User: The target is an oxidoreductase C-terminal domain-containing protein from Actinomycetes, or possibly one domain of it.

Target sequence: MPWFWSDQFDLKLQIAGLWTGHDYYVVRGVPERESFSVLYYRDDDLMAVASVNAPSDYMVVRKALTQESTIRAEDARDVSVSLRELIRPLPGNVRRRRRRP

Starting nanobody: EVQLVESGGGVVQPGGSLRLSCVASRITVEFSFIAWYRQTPGNQRDWLATIFAGNPILYADSVKGRFTVSRDNAKNTVYLQMNSLRPEDTALYYCRDLRNNYWGQGTLVTVSS

What is the site like?

Advisor: The target's strands present a largely hydrophobic surface, including Leu13, Ile15, Tyr25, Phe36, Val38 and Tyr40. Its loops add Leu11, Trp19, Pro31 and the acidic Glu32 and Glu34. The nanobody meets it with all three CDRs and some framework, and numbering is sequential along each chain. All structures and binding outcomes here are computer predictions, judged by a model's score for the interface, and none is measured.

User: What does A53V, in CDR2, do?

Advisor: Computed binding goes down. Like alanine, valine lies against target Trp19 and makes a backbone hydrogen bond to target Tyr40. Elsewhere, binder Pro56 loses target Val38 and binder Asp61 loses its hydrogen bond to target Glu32, so the branched side chain may nudge the fit. The starting design remains the current lead.

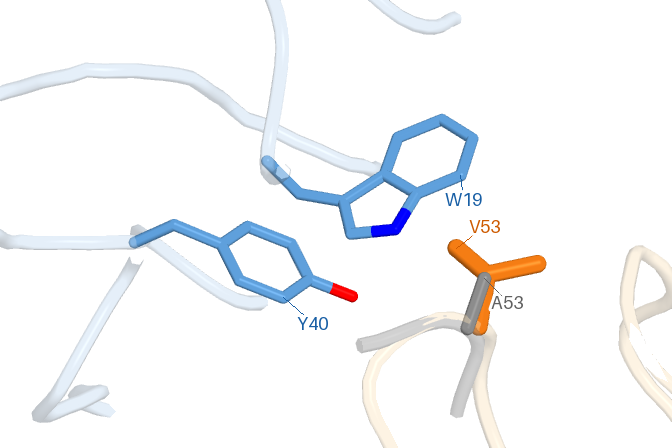
A53V beside target Trp19 and Tyr40, with the old side chain gray, the new one orange and target residues blue. Each close-up shows one of several predicted models, with close polar atoms joined by dashes; the text counts only contacts that most of the models share.

User: And R96E, in CDR3?

Advisor: This mutant is inferior by the score. Arginine packs against target Leu11 and forms a salt bridge with target Glu34. Glutamate holds no steady contact, and the pose shifts. A negative charge probably suits this acidic neighborhood poorly.

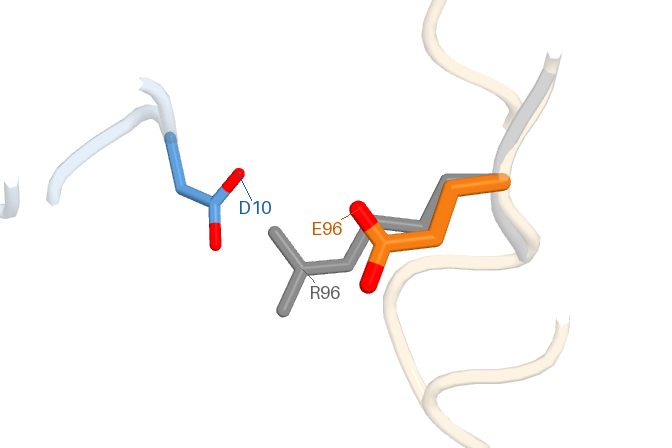
R96E near target Asp10, with the old binder laid onto the new pose.

User: How does L58Y, in CDR2, fare?

Advisor: Computed binding drops sharply. Tyrosine touches the same target residues as leucine: Val27, Pro31 and Phe36. However, binder Tyr37 trades its hydrogen bond and packing with target Glu34 for contact with Leu11, and binder Pro56 loses target Val38. The larger ring may unsettle the surrounding interface.

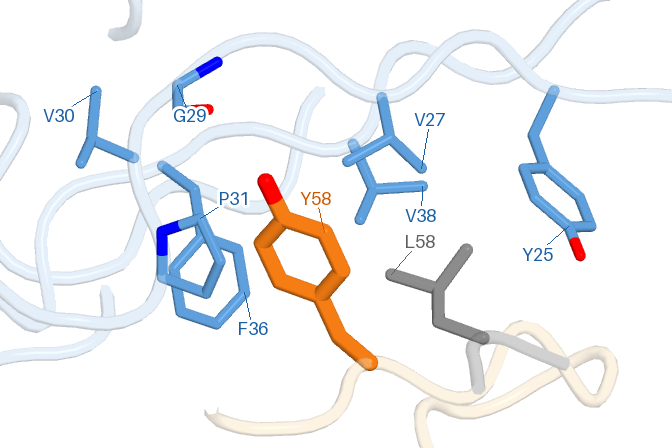
L58Y among target Val27, Pro31, Phe36 and their neighbors.

User: What about A53L?

Advisor: It is inferior to the current lead by the score. Leucine keeps the contact with target Trp19 but loses the backbone hydrogen bond to target Tyr40, perhaps because its bulk holds the loop away.

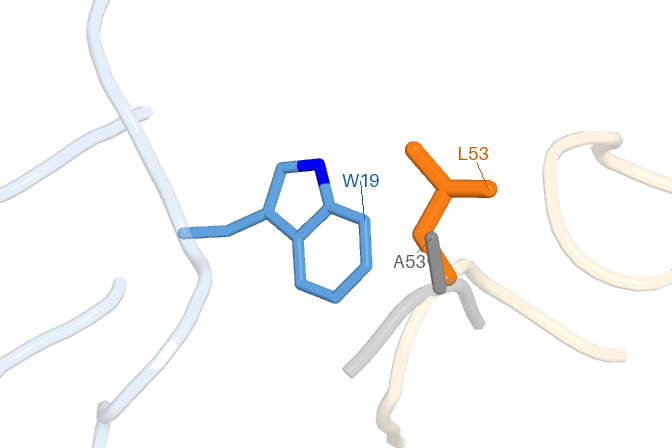
A53L next to target Trp19.

User: What happens with F33L+G54Y+R99K, which spans the CDRs?

Advisor: Computed binding falls steeply, and the model finds no reliable pose. In the current lead, Phe33 covers target Leu13, Ile15 and Ala50, Gly54 grazes target Trp19 and His22, and Arg99 skims target Leu13 and Ile15. Replacing glycine could strain CDR2, but no single substitution can be blamed.

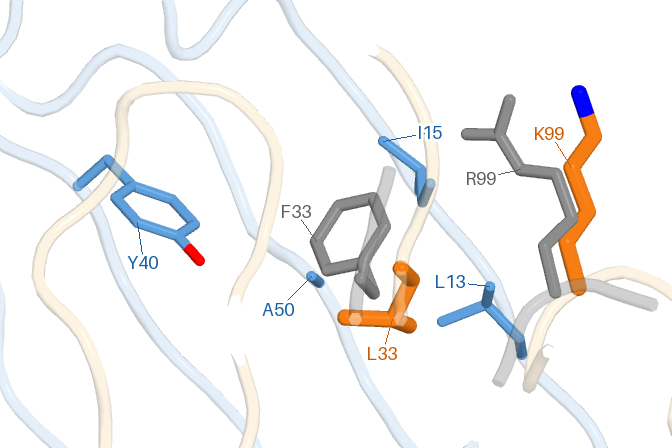
F33L and R99K with target Leu13, Ile15, Tyr40 and Ala50.

User: And N101T, in CDR3?

Advisor: Computed binding goes down. Asparagine only brushes target Leu11, and threonine only brushes target Asp10. Such faint contacts do not explain the loss.

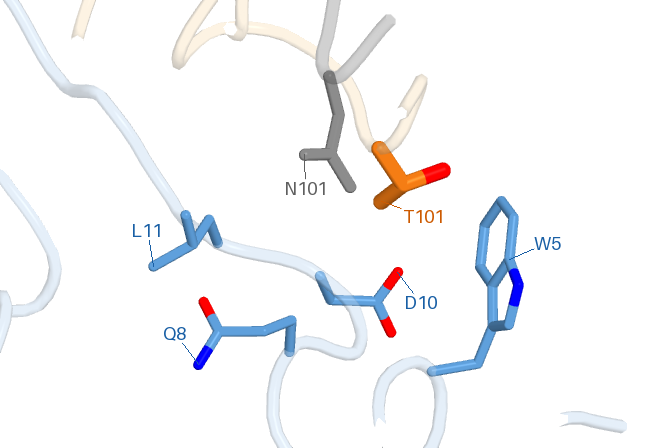
N101T near target Gln8, Asp10 and Leu11.

User: What does P56L do in CDR2?

Advisor: By the score, it is far inferior. Proline nestles against target Tyr25, Val38 and Tyr40. Leucine loses Tyr40, and binder Arg96 comes off target Leu11. Proline's compact ring probably both fits between the tyrosines and holds the loop in shape.

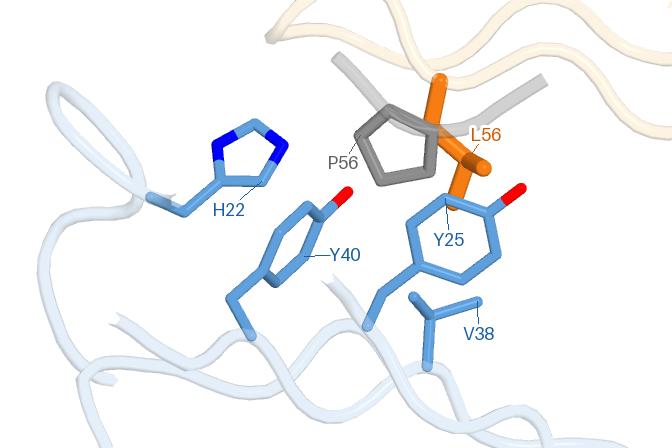
P56L among target Tyr25, Val38 and Tyr40.

User: And the combination P56L+R96P+R99S?

Advisor: Computed binding goes down a long way. Binder Leu56 now misses target Val38, Pro96 lacks arginine's contacts with target Leu11 and Glu34, and Ser99 just grazes target Leu13. Binder Arg45 picks up the Glu34 salt bridge, but the hydrogen bond from binder Ala53 to target Tyr40 disappears. The result fits that of P56L alone, though the other substitutions may contribute.

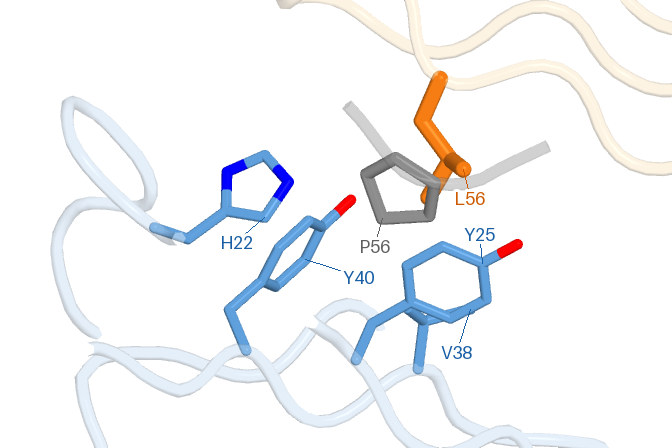
P56L in this mutant, with target Tyr25, Val38 and Tyr40.

User: How about F33L+L98P+R99S?

Advisor: The mutant is much inferior by the score, with no trustworthy pose to inspect. It alters Phe33's hydrophobic contact and replaces Leu98, which rests on target Leu11, with a proline that could distort CDR3. F33L is shared with an earlier mutant that loses its pose, but neither isolates it.

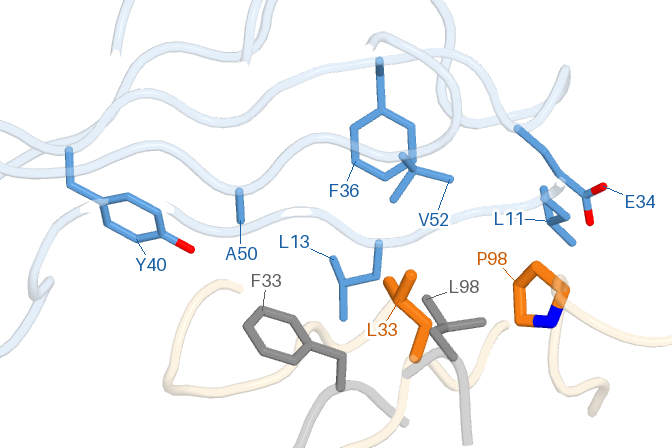
F33L and L98P with target Leu11, Leu13, Phe36 and Ala50.

User: What comes of F31T+A53T+R99P?

Advisor: Computed binding plunges, and the placement becomes uncertain. Binder Phe31 and Ala53 both lie against target Trp19 in the current lead, so making both polar may weaken that patch. Proline at 99 could also bend CDR3, and these effects cannot be separated.

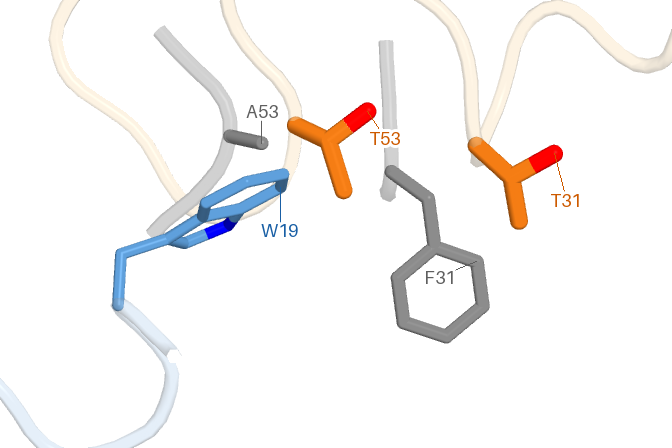
A53T and F31T beside target Trp19.

User: And F33T+A53V+R99E?

Advisor: Computed binding goes up, making this mutant the current lead. Thr33 keeps only target Leu13 from phenylalanine's contacts, Val53 preserves alanine's hold on target Trp19 and Tyr40, and Glu99 grazes target Leu13. Binder Phe52 newly reaches target Val52, and binder Leu98 reaches target Leu13. A smaller residue at 33 may let its neighbors settle closer, though the gain belongs to the combination. A53V alone lowers computed binding, so context seems to matter.

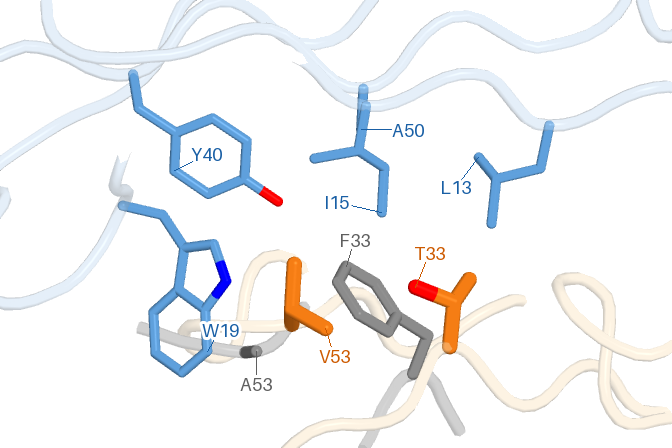
F33T and A53V with target Leu13, Ile15, Trp19, Tyr40 and Ala50.

User: From there, what does F31W+F52K+V53I do?

Advisor: It is far inferior by the score and yields no dependable pose. Binder Phe52 sits on target Phe36, Val38, Ala50 and Val52, a hydrophobic patch where lysine's charge would be costly to bury. That is a plausible cause, but both residues facing target Trp19 also grow.

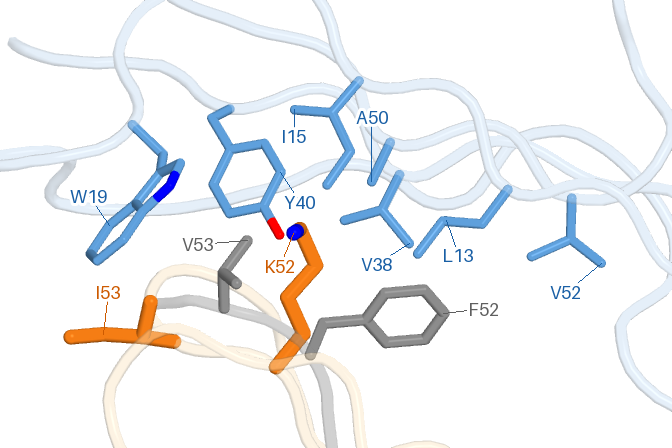
F52K and V53I near target Trp19, Val38, Tyr40 and Ala50, with the mutant laid onto the earlier design's pose.

User: What about F52M, in CDR2?

Advisor: This one is superior by the score and becomes the current lead. Methionine keeps target Phe36 and Val38 while releasing Ala50 and Val52. Binder Val53 gains target Ile15, and binder Arg96 and Trp103 gain target Gln8, although Arg96 loses a hydrogen bond to the backbone of target Phe9. A flexible hydrophobic chain may let the surfaces fit together better than a rigid ring does.

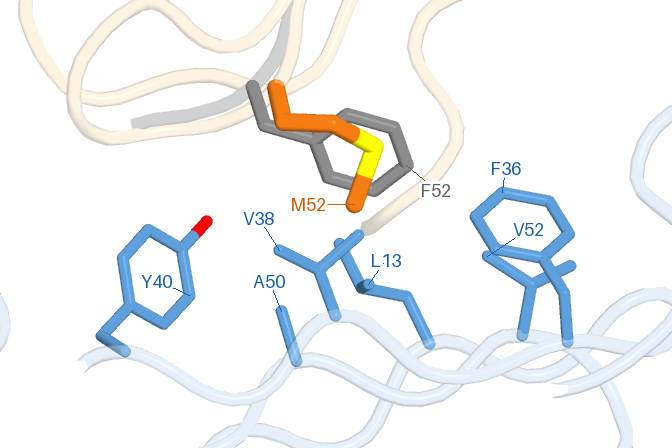
F52M with target Phe36, Val38, Ala50 and Val52.

User: And L98Y, in CDR3?

Advisor: Computed binding rises, so L98Y joins the current lead. Leucine touches target Leu13, whereas tyrosine spans target Leu11 and Val52. Binder Arg96 lets go of target Gln8 and regains its salt bridge with Glu34, while binder Asn101 meets target Asp10. Binder Asp61 loses its hydrogen bond to target Glu32. The ring probably fills hydrophobic space that leucine leaves open.

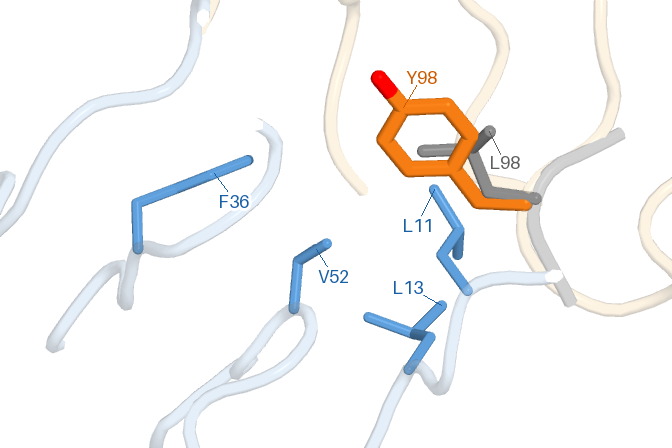
L98Y among target Leu11, Leu13, Phe36 and Val52.

User: What happens on reverting position 99 with E99R?

Advisor: Computed binding is essentially unchanged, and the current lead keeps Glu99. Glutamate rests on target Leu13, while arginine only skims Leu13 and Ile15. Charge seems to matter little here, which suggests that R99E is not the main source of the earlier gain.

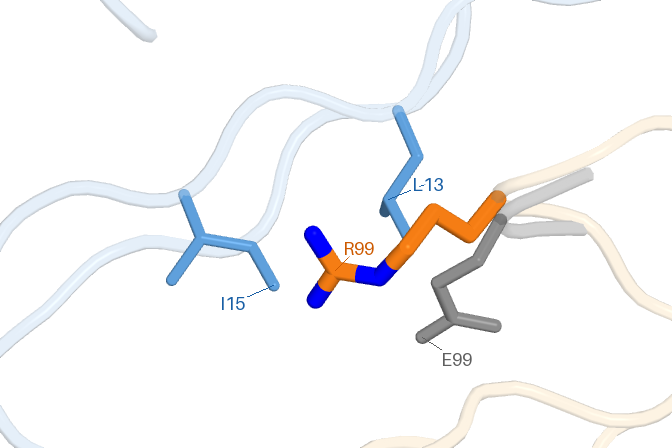
E99R beside target Leu13 and Ile15.

User: How does T33R, in CDR1, compare?

Advisor: It is far inferior by the score. Threonine by now hardly touches target Leu13, and arginine presses against it. Binder Phe31 loses target Trp19, and binder Asn101 switches its hydrogen bond from the backbone of target Leu11 to that of Phe9. A long, charged side chain probably crowds this nonpolar spot.

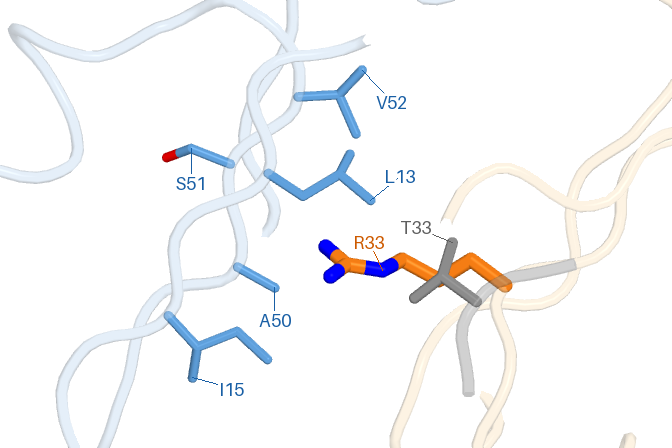
T33R near target Leu13, Ile15, Ala50 and Val52.

User: And F31T+I57A+L58Y?

Advisor: Computed binding goes down heavily. Thr31 still touches target Trp19, and Ala57 loses isoleucine's faint contact with target Tyr25. Tyr58 adds target Tyr25, Val27 and Val38 to leucine's Pro31 and Phe36, so more contact need not mean a better fit. The drop echoes L58Y alone, although its share here is unknown.

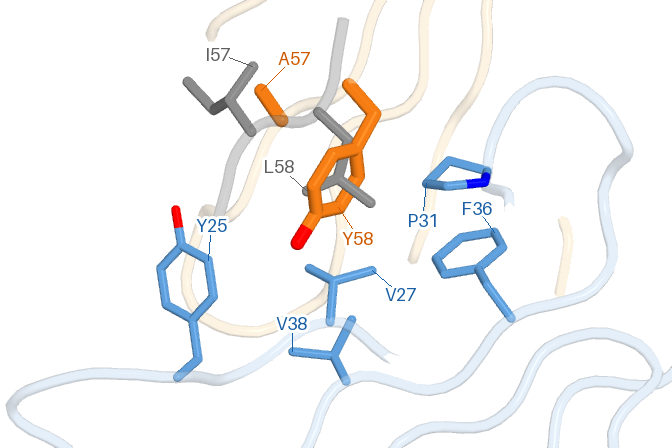
L58Y and I57A with target Tyr25, Val27, Pro31, Phe36 and Val38.

User: Which design is best overall?

Advisor: The one carrying F33T+F52M+A53V+L98Y+R99E. It is far superior to the start by the score, and its interface is predicted with confidence.

Its sequence: EVQLVESGGGVVQPGGSLRLSCVASRITVEFSTIAWYRQTPGNQRDWLATIMVGNPILYADSVKGRFTVSRDNAKNTVYLQMNSLRPEDTALYYCRDYENNYWGQGTLVTVSS

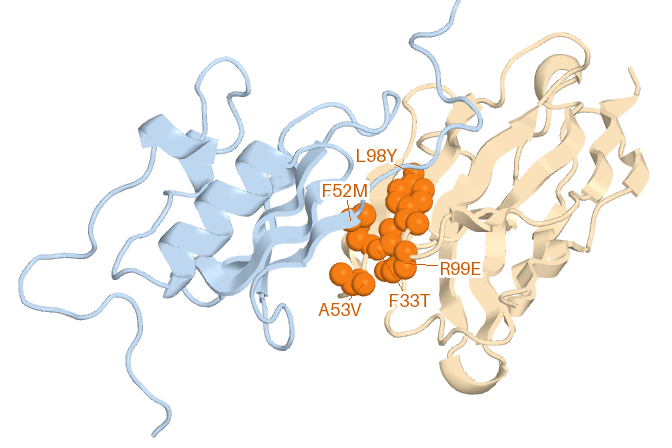
The final complex, with the target pale blue, the binder pale orange and side chains that differ from the start as orange spheres.

User: So what does this target want from a binder?

Advisor: The predictions favor well-fitted hydrophobic side chains over its strands. In CDR2, that means flexible Met52 on target Phe36 and Val38, compact Pro56 against target Tyr25 and Tyr40, and Leu58 on target Pro31 and Phe36. Position 53 suits a small residue that keeps its backbone hydrogen bond to target Tyr40, with valine favored only in combination. Binder Phe31 covers target Trp19, small Thr33 appears to leave useful room, and aromatic Tyr98 bridges target Leu11 and Val52.

Around the edge, they favor positive Arg96 paired with target Glu34, and asparagine at 101. Framework Tyr37 also hydrogen-bonds to target Glu34, and framework Trp47 lies on target Pro31 and Glu32. Position 99 accepts either charge.

They argue against arginine at 33, leucine at 53 or 56, tyrosine at 58, glutamate at 96 and threonine at 101. Lysine at 52, leucine at 33 and prolines in CDR3 are also suspect, though they appear only alongside other substitutions.